# Nanobody variants against the Mannheimia terminase small subunit

The target is the terminase small subunit from Mannheimia.

Target sequence: MPRIRTETLTEKQEAFCIAYLECGNILKAYQSVNTGSMKPHSMRARASEMMNDYRVFNELKQLIRARKAKGERLPKFRKGSLMAEWLESNNLKNDP

Starting nanobody, numbered straight along the chain: QVQLQESGGGLVQAGGSLRLTCALSERISSSNAMGWFRQPPGKEREFVASLFVNHGLTHYTDSVKGRFTISRDNAENTLYLQMNSLKTEDTAVYYCAAGSGFDLIDEEEYDYWGQGTQVTVSS

This is the structural model for those sequences.
Amino acid sequence: MPRIRTETLTEKQEAFCIAYLECGNILKAYQSVNTGSMKPHSMRARASEMMNDYRVFNELKQLIRARKAKGERLPKFRKGSLMAEWLESNNLKNDP
Amino acid sequence: QVQLQESGGGLVQAGGSLRLTCALSERISSSNAMGWFRQPPGKEREFVASLFVNHGLTHYTDSVKGRFTISRDNAENTLYLQMNSLKTEDTAVYYCAAGSGFDLIDEEEYDYWGQGTQVTVSS
Repeated sequence: MPRIRTETLTEKQEAFCIAYLECGNILKAYQSVNTGSMKPHSMRARASEMMNDYRVFNELKQLIRARKAKGERLPKFRKGSLMAEWLESNNLKNDP
Repeated sequence: QVQLQESGGGLVQAGGSLRLTCALSERISSSNAMGWFRQPPGKEREFVASLFVNHGLTHYTDSVKGRFTISRDNAENTLYLQMNSLKTEDTAVYYCAAGSGFDLIDEEEYDYWGQGTQVTVSS
């Protein structure tokens, strides 16, 4: 199916966002939405591309703000990850 | 082949400042993290500061937070490290690195490395 716009998420991207916010791990989330077998090095590169897509990151930000508005807790993200850095810079970490 | 070259190191008194520069010979289309590591005398190389290229978000090791600032000039293909309020424990060889990883702290996420520039902070 052709991509309709650069501003809209694909179904795979949407599924990745949901999975990532459940587990807090980029590779696990990408693996869960990948239907094919893939070498570990290639999977890491593709997960990186997924995570650095601005549409994916914008969706993650929106989903996080919605969860925080509902008082829901976030998973623990790996220290040094893009999501961990964004949460820190925006004071969106889980309450103590 | 991409080459990274650090410059701007030298001898400086404690409390002083230095600005490190990392020039890349060409753009790395697959790179999404760029940063600085350092190797103090007699110790293993350790993380200092890095940024995500496309998002501009940064991470600093705790000992340099508030004193060091990482930045980049996309037009000139250059990475910077501004080091203020330098301490003797900042003495190290500083390395520039770039990679396709999604974790700023882990050395294994970086594919390209410079040869290092010496920073020596005297009391």

Every structure and change in binding here is a prediction, not a measurement.

## L57N

Q: What is L57N predicted to do to affinity for the target?

A: Lower it, compared with the starting design, our first reference. Binder L57, in CDR2, rests against target L82, E85 and W86. Shortening the reach of its hydrophobic surface and adding a polar amide may suit that greasy patch poorly, but the variant's placement is too uncertain to read new contacts from.

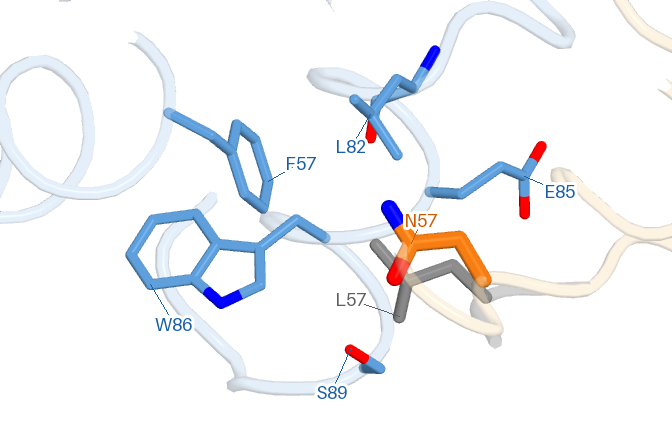
L57N, laid onto the earlier pose near target L82, E85 and W86, with the old side chain gray, the new one orange and target residues blue. Here and below, any dashes link polar atoms that lie close in one sampled model; the text counts only contacts that most of the models share.

## N32Q

Q: What verdict does N32Q get for predicted binding?

A: Neutral; binding is about flat. Binder N32, in CDR1, touches target N52, while the longer glutamine finds no lasting partner. That contact seems to contribute little.

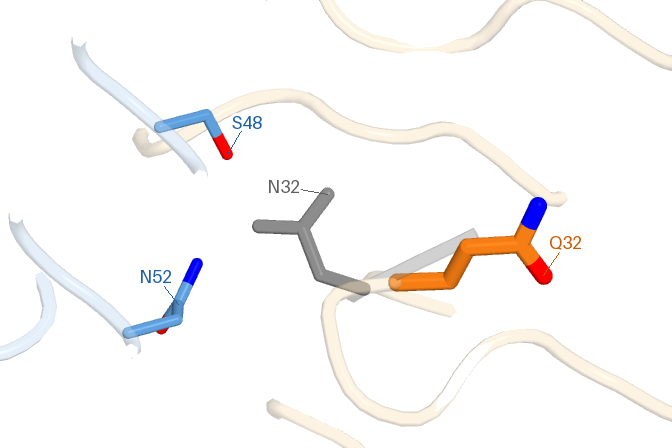
N32Q near target S48 and N52.

## H55Y

Q: Does H55Y improve predicted recognition of the target?

A: No; recognition is essentially unaffected. In CDR2, tyrosine lies against target F57 and L82 as histidine does, and adds a hydrogen bond to the target's M51 backbone. Binder E108 also pairs with target R44. Either ring seems to serve, and the extra contacts bring no clear reward.

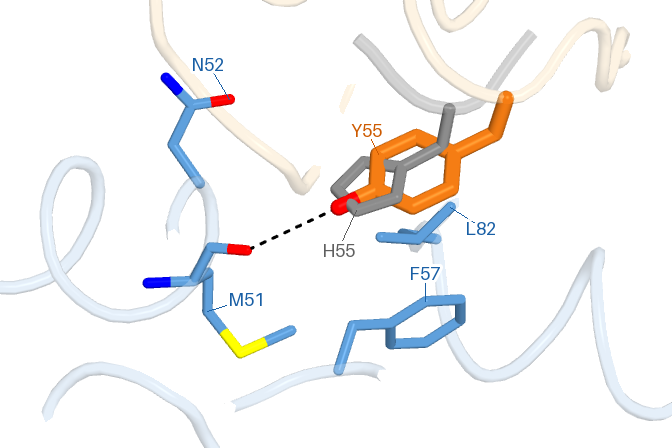
H55Y with target M51, N52, F57 and L82.

## D103E

Q: Is predicted binding lower or higher after D103E?

A: Higher. Binder D103, in CDR3, forms a salt bridge with target R78. Glutamate keeps it and also leans against target I26, R78 and S81. The extra methylene probably lets the side chain nestle in while holding its charge farther out. This variant becomes the reference.

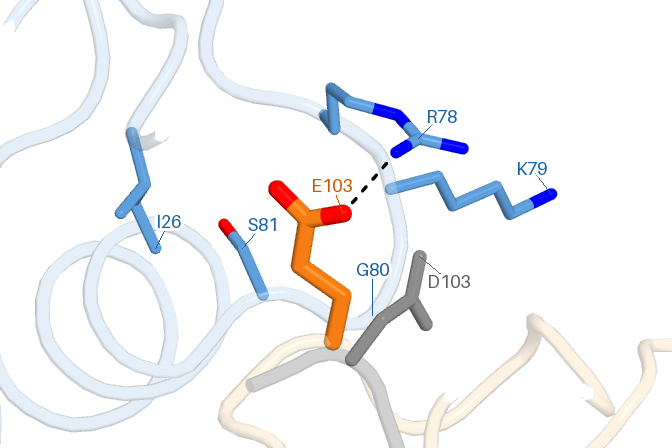
D103E with target I26 and R78 through S81.

## E109D

Q: Quick check on E109D: predicted gain, loss or wash?

A: A wash. Either acid at this CDR3 position forms a salt bridge with target R44. Binder L104 loses its backbone hydrogen bond to target G80, and binder I105 its contact with target K79, without evident cost. The reference keeps E109.

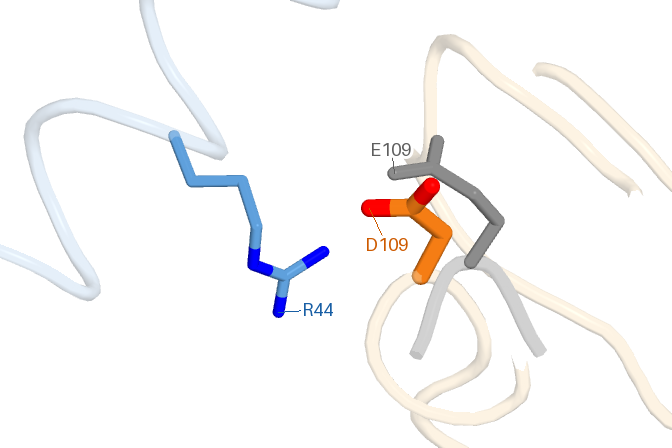
E109D beside target R44.

## M34E

Q: Would you expect M34E to be a gain or a loss for binding?

A: A predicted gain. Neither methionine nor glutamate at this CDR1 position holds a contact with the target, so the interface doesn't explain it. An indirect effect on the binder's loops is possible. E34 joins the reference.

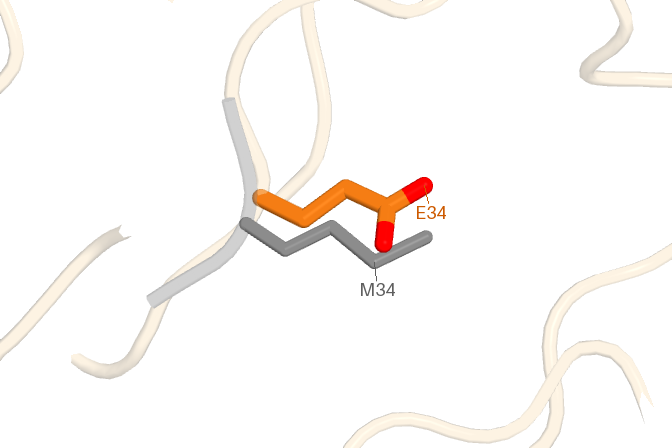
M34E, with no target residue close enough to draw.

## E103T

Q: What does E103T do to modelled affinity?

A: It raises it sharply. Threonine gives up the salt bridge to target R78 and sits against R78 and G80. Elsewhere, binder N32 gains a hydrogen bond to target S48, and binder H55 one to the target's N52 backbone, though binder F102 loses its contacts with target M51 and L82. A compact, uncharged residue may let the whole binder settle better. T103 is carried forward.

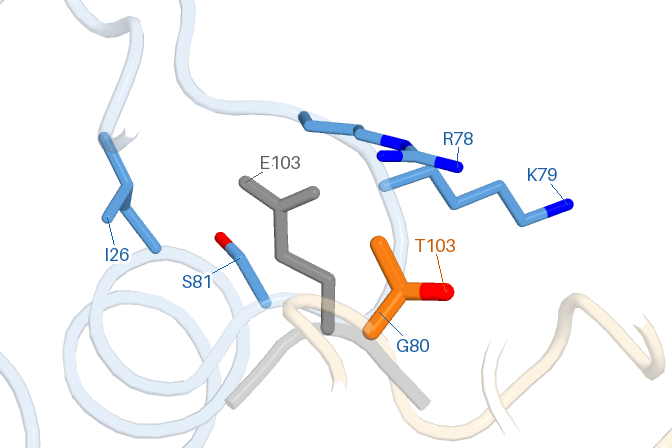
E103T with target I26 and R78 through S81.

## G101S+D106F

Q: What is the predicted verdict on G101S+D106F?

A: Strongly unfavourable. In CDR3, serine only grazes target S48, as glycine does. Phenylalanine trades the salt bridge between binder D106 and target R78 for simple contact, and binder S100 loses its backbone hydrogen bond to target S48. Lost charge pairing or lost glycine flexibility could be responsible; this variant can't separate them.

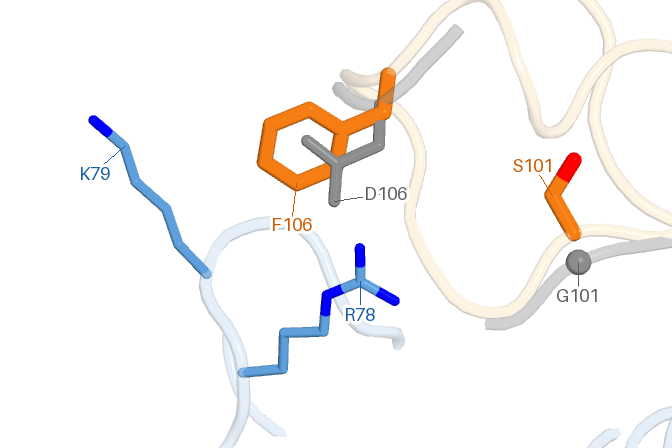
G101S+D106F, with target R78 and K79.

## N54S+H59R

Q: Is N54S+H59R expected to improve recognition?

A: No; it stays about level. In CDR2, serine drops binder N54's contact and backbone hydrogen bond with target Y54, and just brushes target N52. Arginine turns binder H59's hydrogen bond with target E85 into a salt bridge, but brings positive charge near target K79. These effects may cancel.

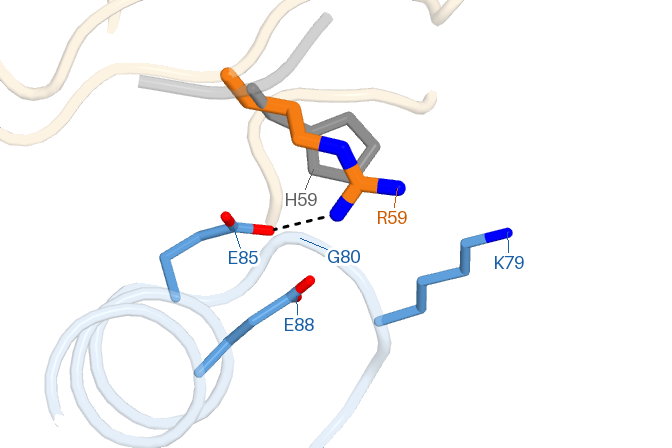
The H59R swap with target K79, G80, E85 and E88.

## T103D

Q: Is modelled binding lower or higher after T103D?

A: Much lower. Threonine's snug contact with target R78 becomes a salt bridge again, while the hydrogen bonds from binder N32 and H55 disappear, as does a salt bridge between binder E109 and target R78. An acid here, especially a short one, apparently costs more in fit than its charge repays.

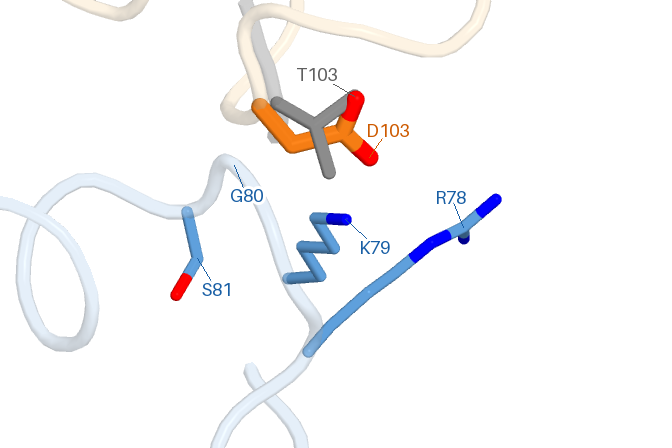
T103D beside target R78 through S81.

## L57E

Q: L57E: a computed gain, loss or wash?

A: A loss. Glutamate keeps leucine's contacts with target E85 and W86, reaches L82 and hydrogen-bonds to S89. Yet it also puts a negative charge beside the target's acidic E85 and hydrophobic residues, which probably outweighs the new bond.

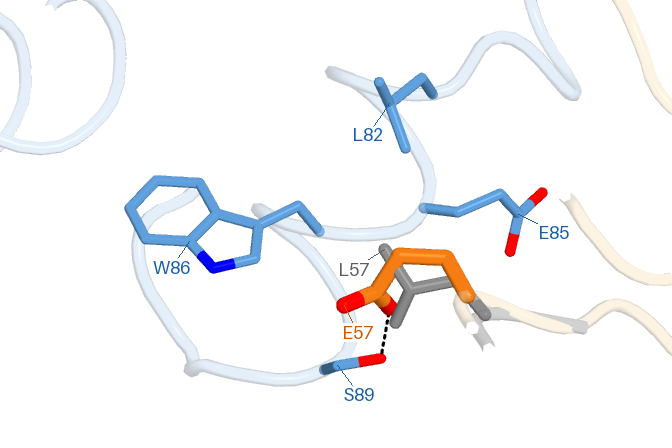
L57E with target L82, E85, W86 and S89.

## L57Y+L104H

Q: Does L57Y+L104H look like a gain or a loss in the prediction?

A: Seemingly a loss. Tyrosine adds target L82 to leucine's contacts. In CDR3, histidine keeps binder L104's backbone hydrogen bond with target G80 and adds a hydrogen bond to target E85, while binder H59 loses hold of E85. The histidines may compete for that partner, but neither swap can be blamed alone.

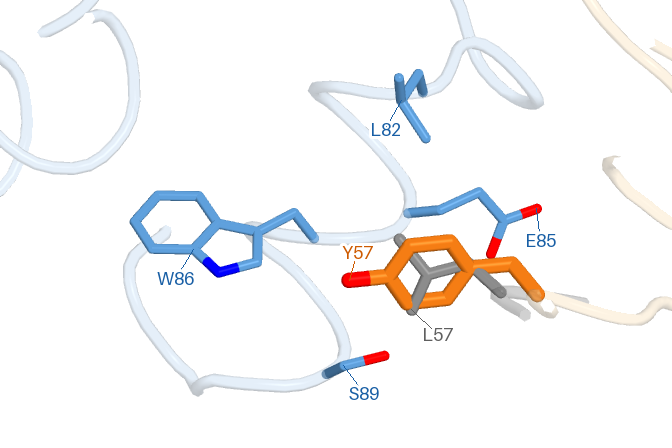
The L57Y swap with target L82, E85, W86 and S89.

## F102W

Q: What should we expect F102W to do to affinity?

A: The prediction is a steep drop. Binder F102, in CDR3, nests among target I26, L27, R44, A47 and S48. Tryptophan occupies the same site and hydrogen-bonds to S48, but binder N32 and H55 lose their hydrogen bonds. The larger ring probably nudges the neighbouring loops out of position.

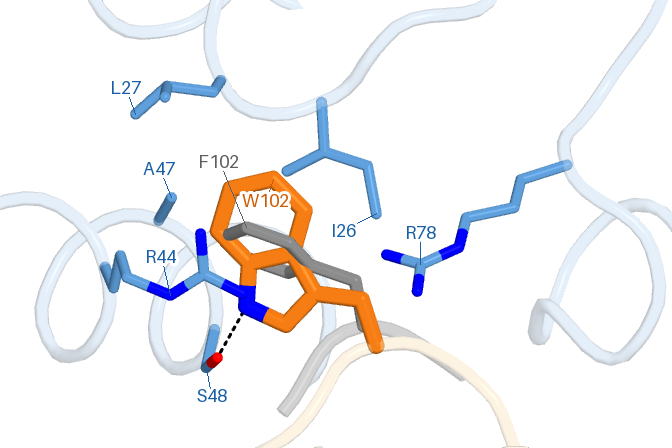
F102W among target I26, L27, R44, A47, S48 and R78.

## N54R

Q: How does N54R rate for predicted binding?

A: Neutral. Arginine keeps the backbone hydrogen bond to target Y54, shifts its side-chain contact from Y54 to target N52, and forms a salt bridge with target E49. Perhaps water competes too well for these charges for the pairing to pay.

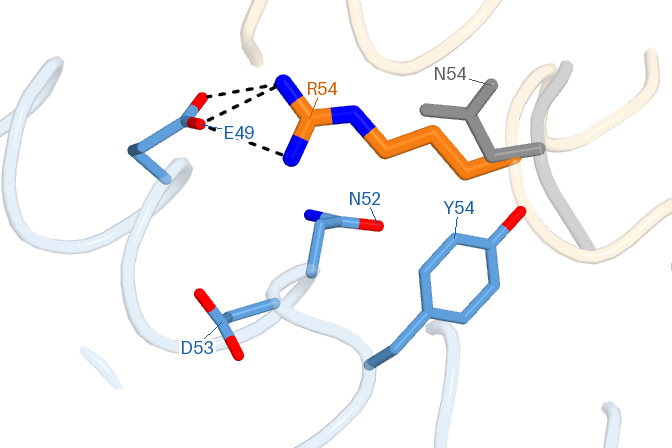
N54R with target E49, N52, D53 and Y54.

## L57F+F102W

Q: Does L57F+F102W confer better modelled recognition?

A: No, recognition worsens greatly. Phenylalanine at 57 adds contact with target L82. Tryptophan at 102 misses target L27 and R44, which F102 reaches, and binder H55 again loses its hydrogen bond. F102W alone gives a large loss, so it could account for this one; L57F's own effect is unknown.

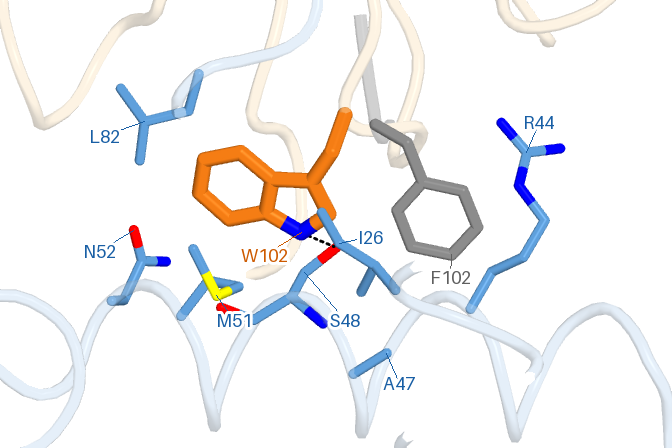
The F102W swap with target residues including I26, R44, A47 and S48.

## S100N+E109D

Q: Is computed binding lower or higher after S100N+E109D?

A: Higher. In CDR3, asparagine keeps serine's backbone hydrogen bond to target S48, and binder G101 adds its own. Aspartate at 109 lets go of glutamate's salt bridges with target R44 and R78. The loop may sit better against S48. E109D alone is neutral on an earlier reference, which hints at S100N without isolating it. Both swaps enter the reference.

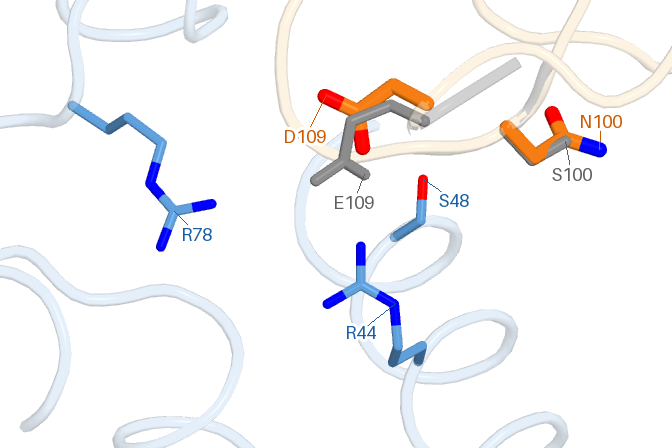
S100N+E109D with target R44, S48 and R78.

## I105W

Q: Quick check on I105W: is the prediction a gain, loss or wash?

A: A heavy loss. Binder I105, in CDR3, lies along target K79 and G80. Tryptophan exchanges that fit for a hydrogen bond to the K79 backbone. Its broad ring seems unable to follow the target loop as isoleucine does.

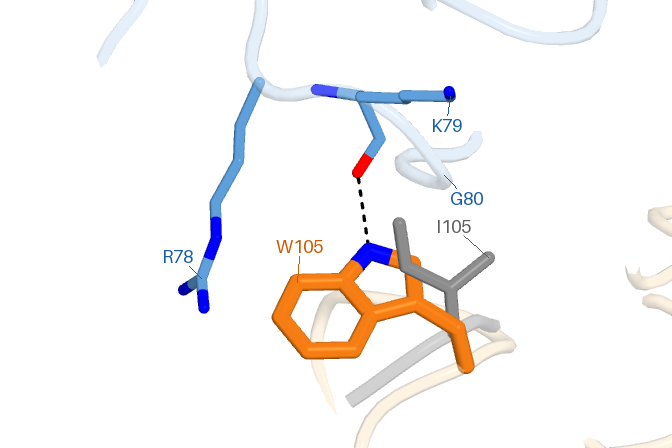
I105W beside target R78, K79 and G80.

## N32Q

Q: On the current reference, would you expect N32Q to be a gain or a loss?

A: Seemingly neither; predicted binding is about the same. This time glutamine reproduces asparagine's hydrogen bond to target S48 and its contact with target N52. Either amide appears to fit, and N32 stays.

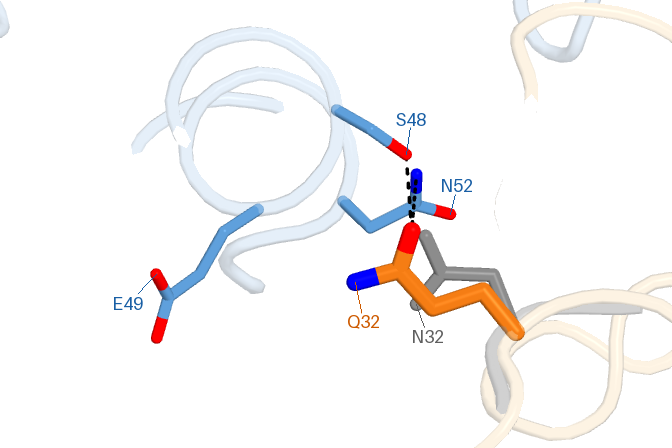
N32Q with target S48, E49 and N52.

## The resulting design

The best design carries M34E+S100N+D103T+E109D. It is predicted to bind far better than the start, with a confidently modelled interface.

Final sequence: QVQLQESGGGLVQAGGSLRLTCALSERISSSNAEGWFRQPPGKEREFVASLFVNHGLTHYTDSVKGRFTISRDNAENTLYLQMNSLKTEDTAVYYCAAGNGFTLIDEEDYDYWGQGTQVTVSS

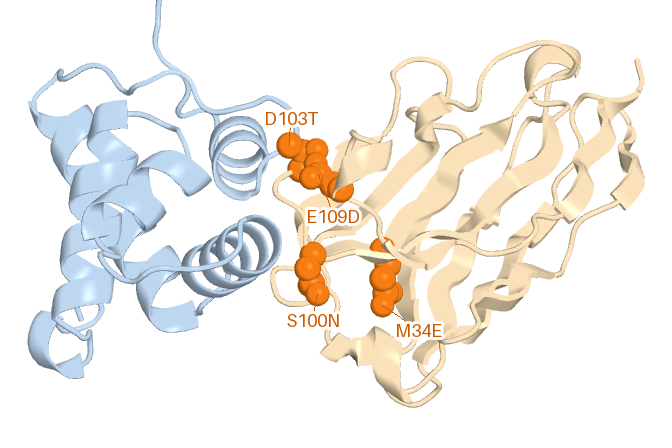
The final complex, with the target pale blue, the binder pale orange and changed side chains as orange spheres.

## What this target wants

The predictions favour close fit in CDR3. Binder 102 does best as phenylalanine among target I26, L27, R44, A47 and S48. Along the target's R78–G80 loop, they favour a small, uncharged threonine at binder 103 and isoleucine at 105. Backbone hydrogen bonds tie binder N100 and G101 to target S48, and binder L104 to target G80.

In CDR2, they favour leucine at binder 57 against target W86 and a ring at 55 against target F57 and L82. Binder F52 covers target S81 and L82, while binder H59 bonds to target E85. Either amide works at binder 32, and E34 is favoured for reasons the contacts don't reveal.

The predictions argue against tryptophan at binder 102 or 105, an acid at 103, asparagine or glutamate at 57, and the pairs G101S+D106F and L57Y+L104H. Although the target offers many charged partners, a new salt bridge alone is no sign of better predicted binding.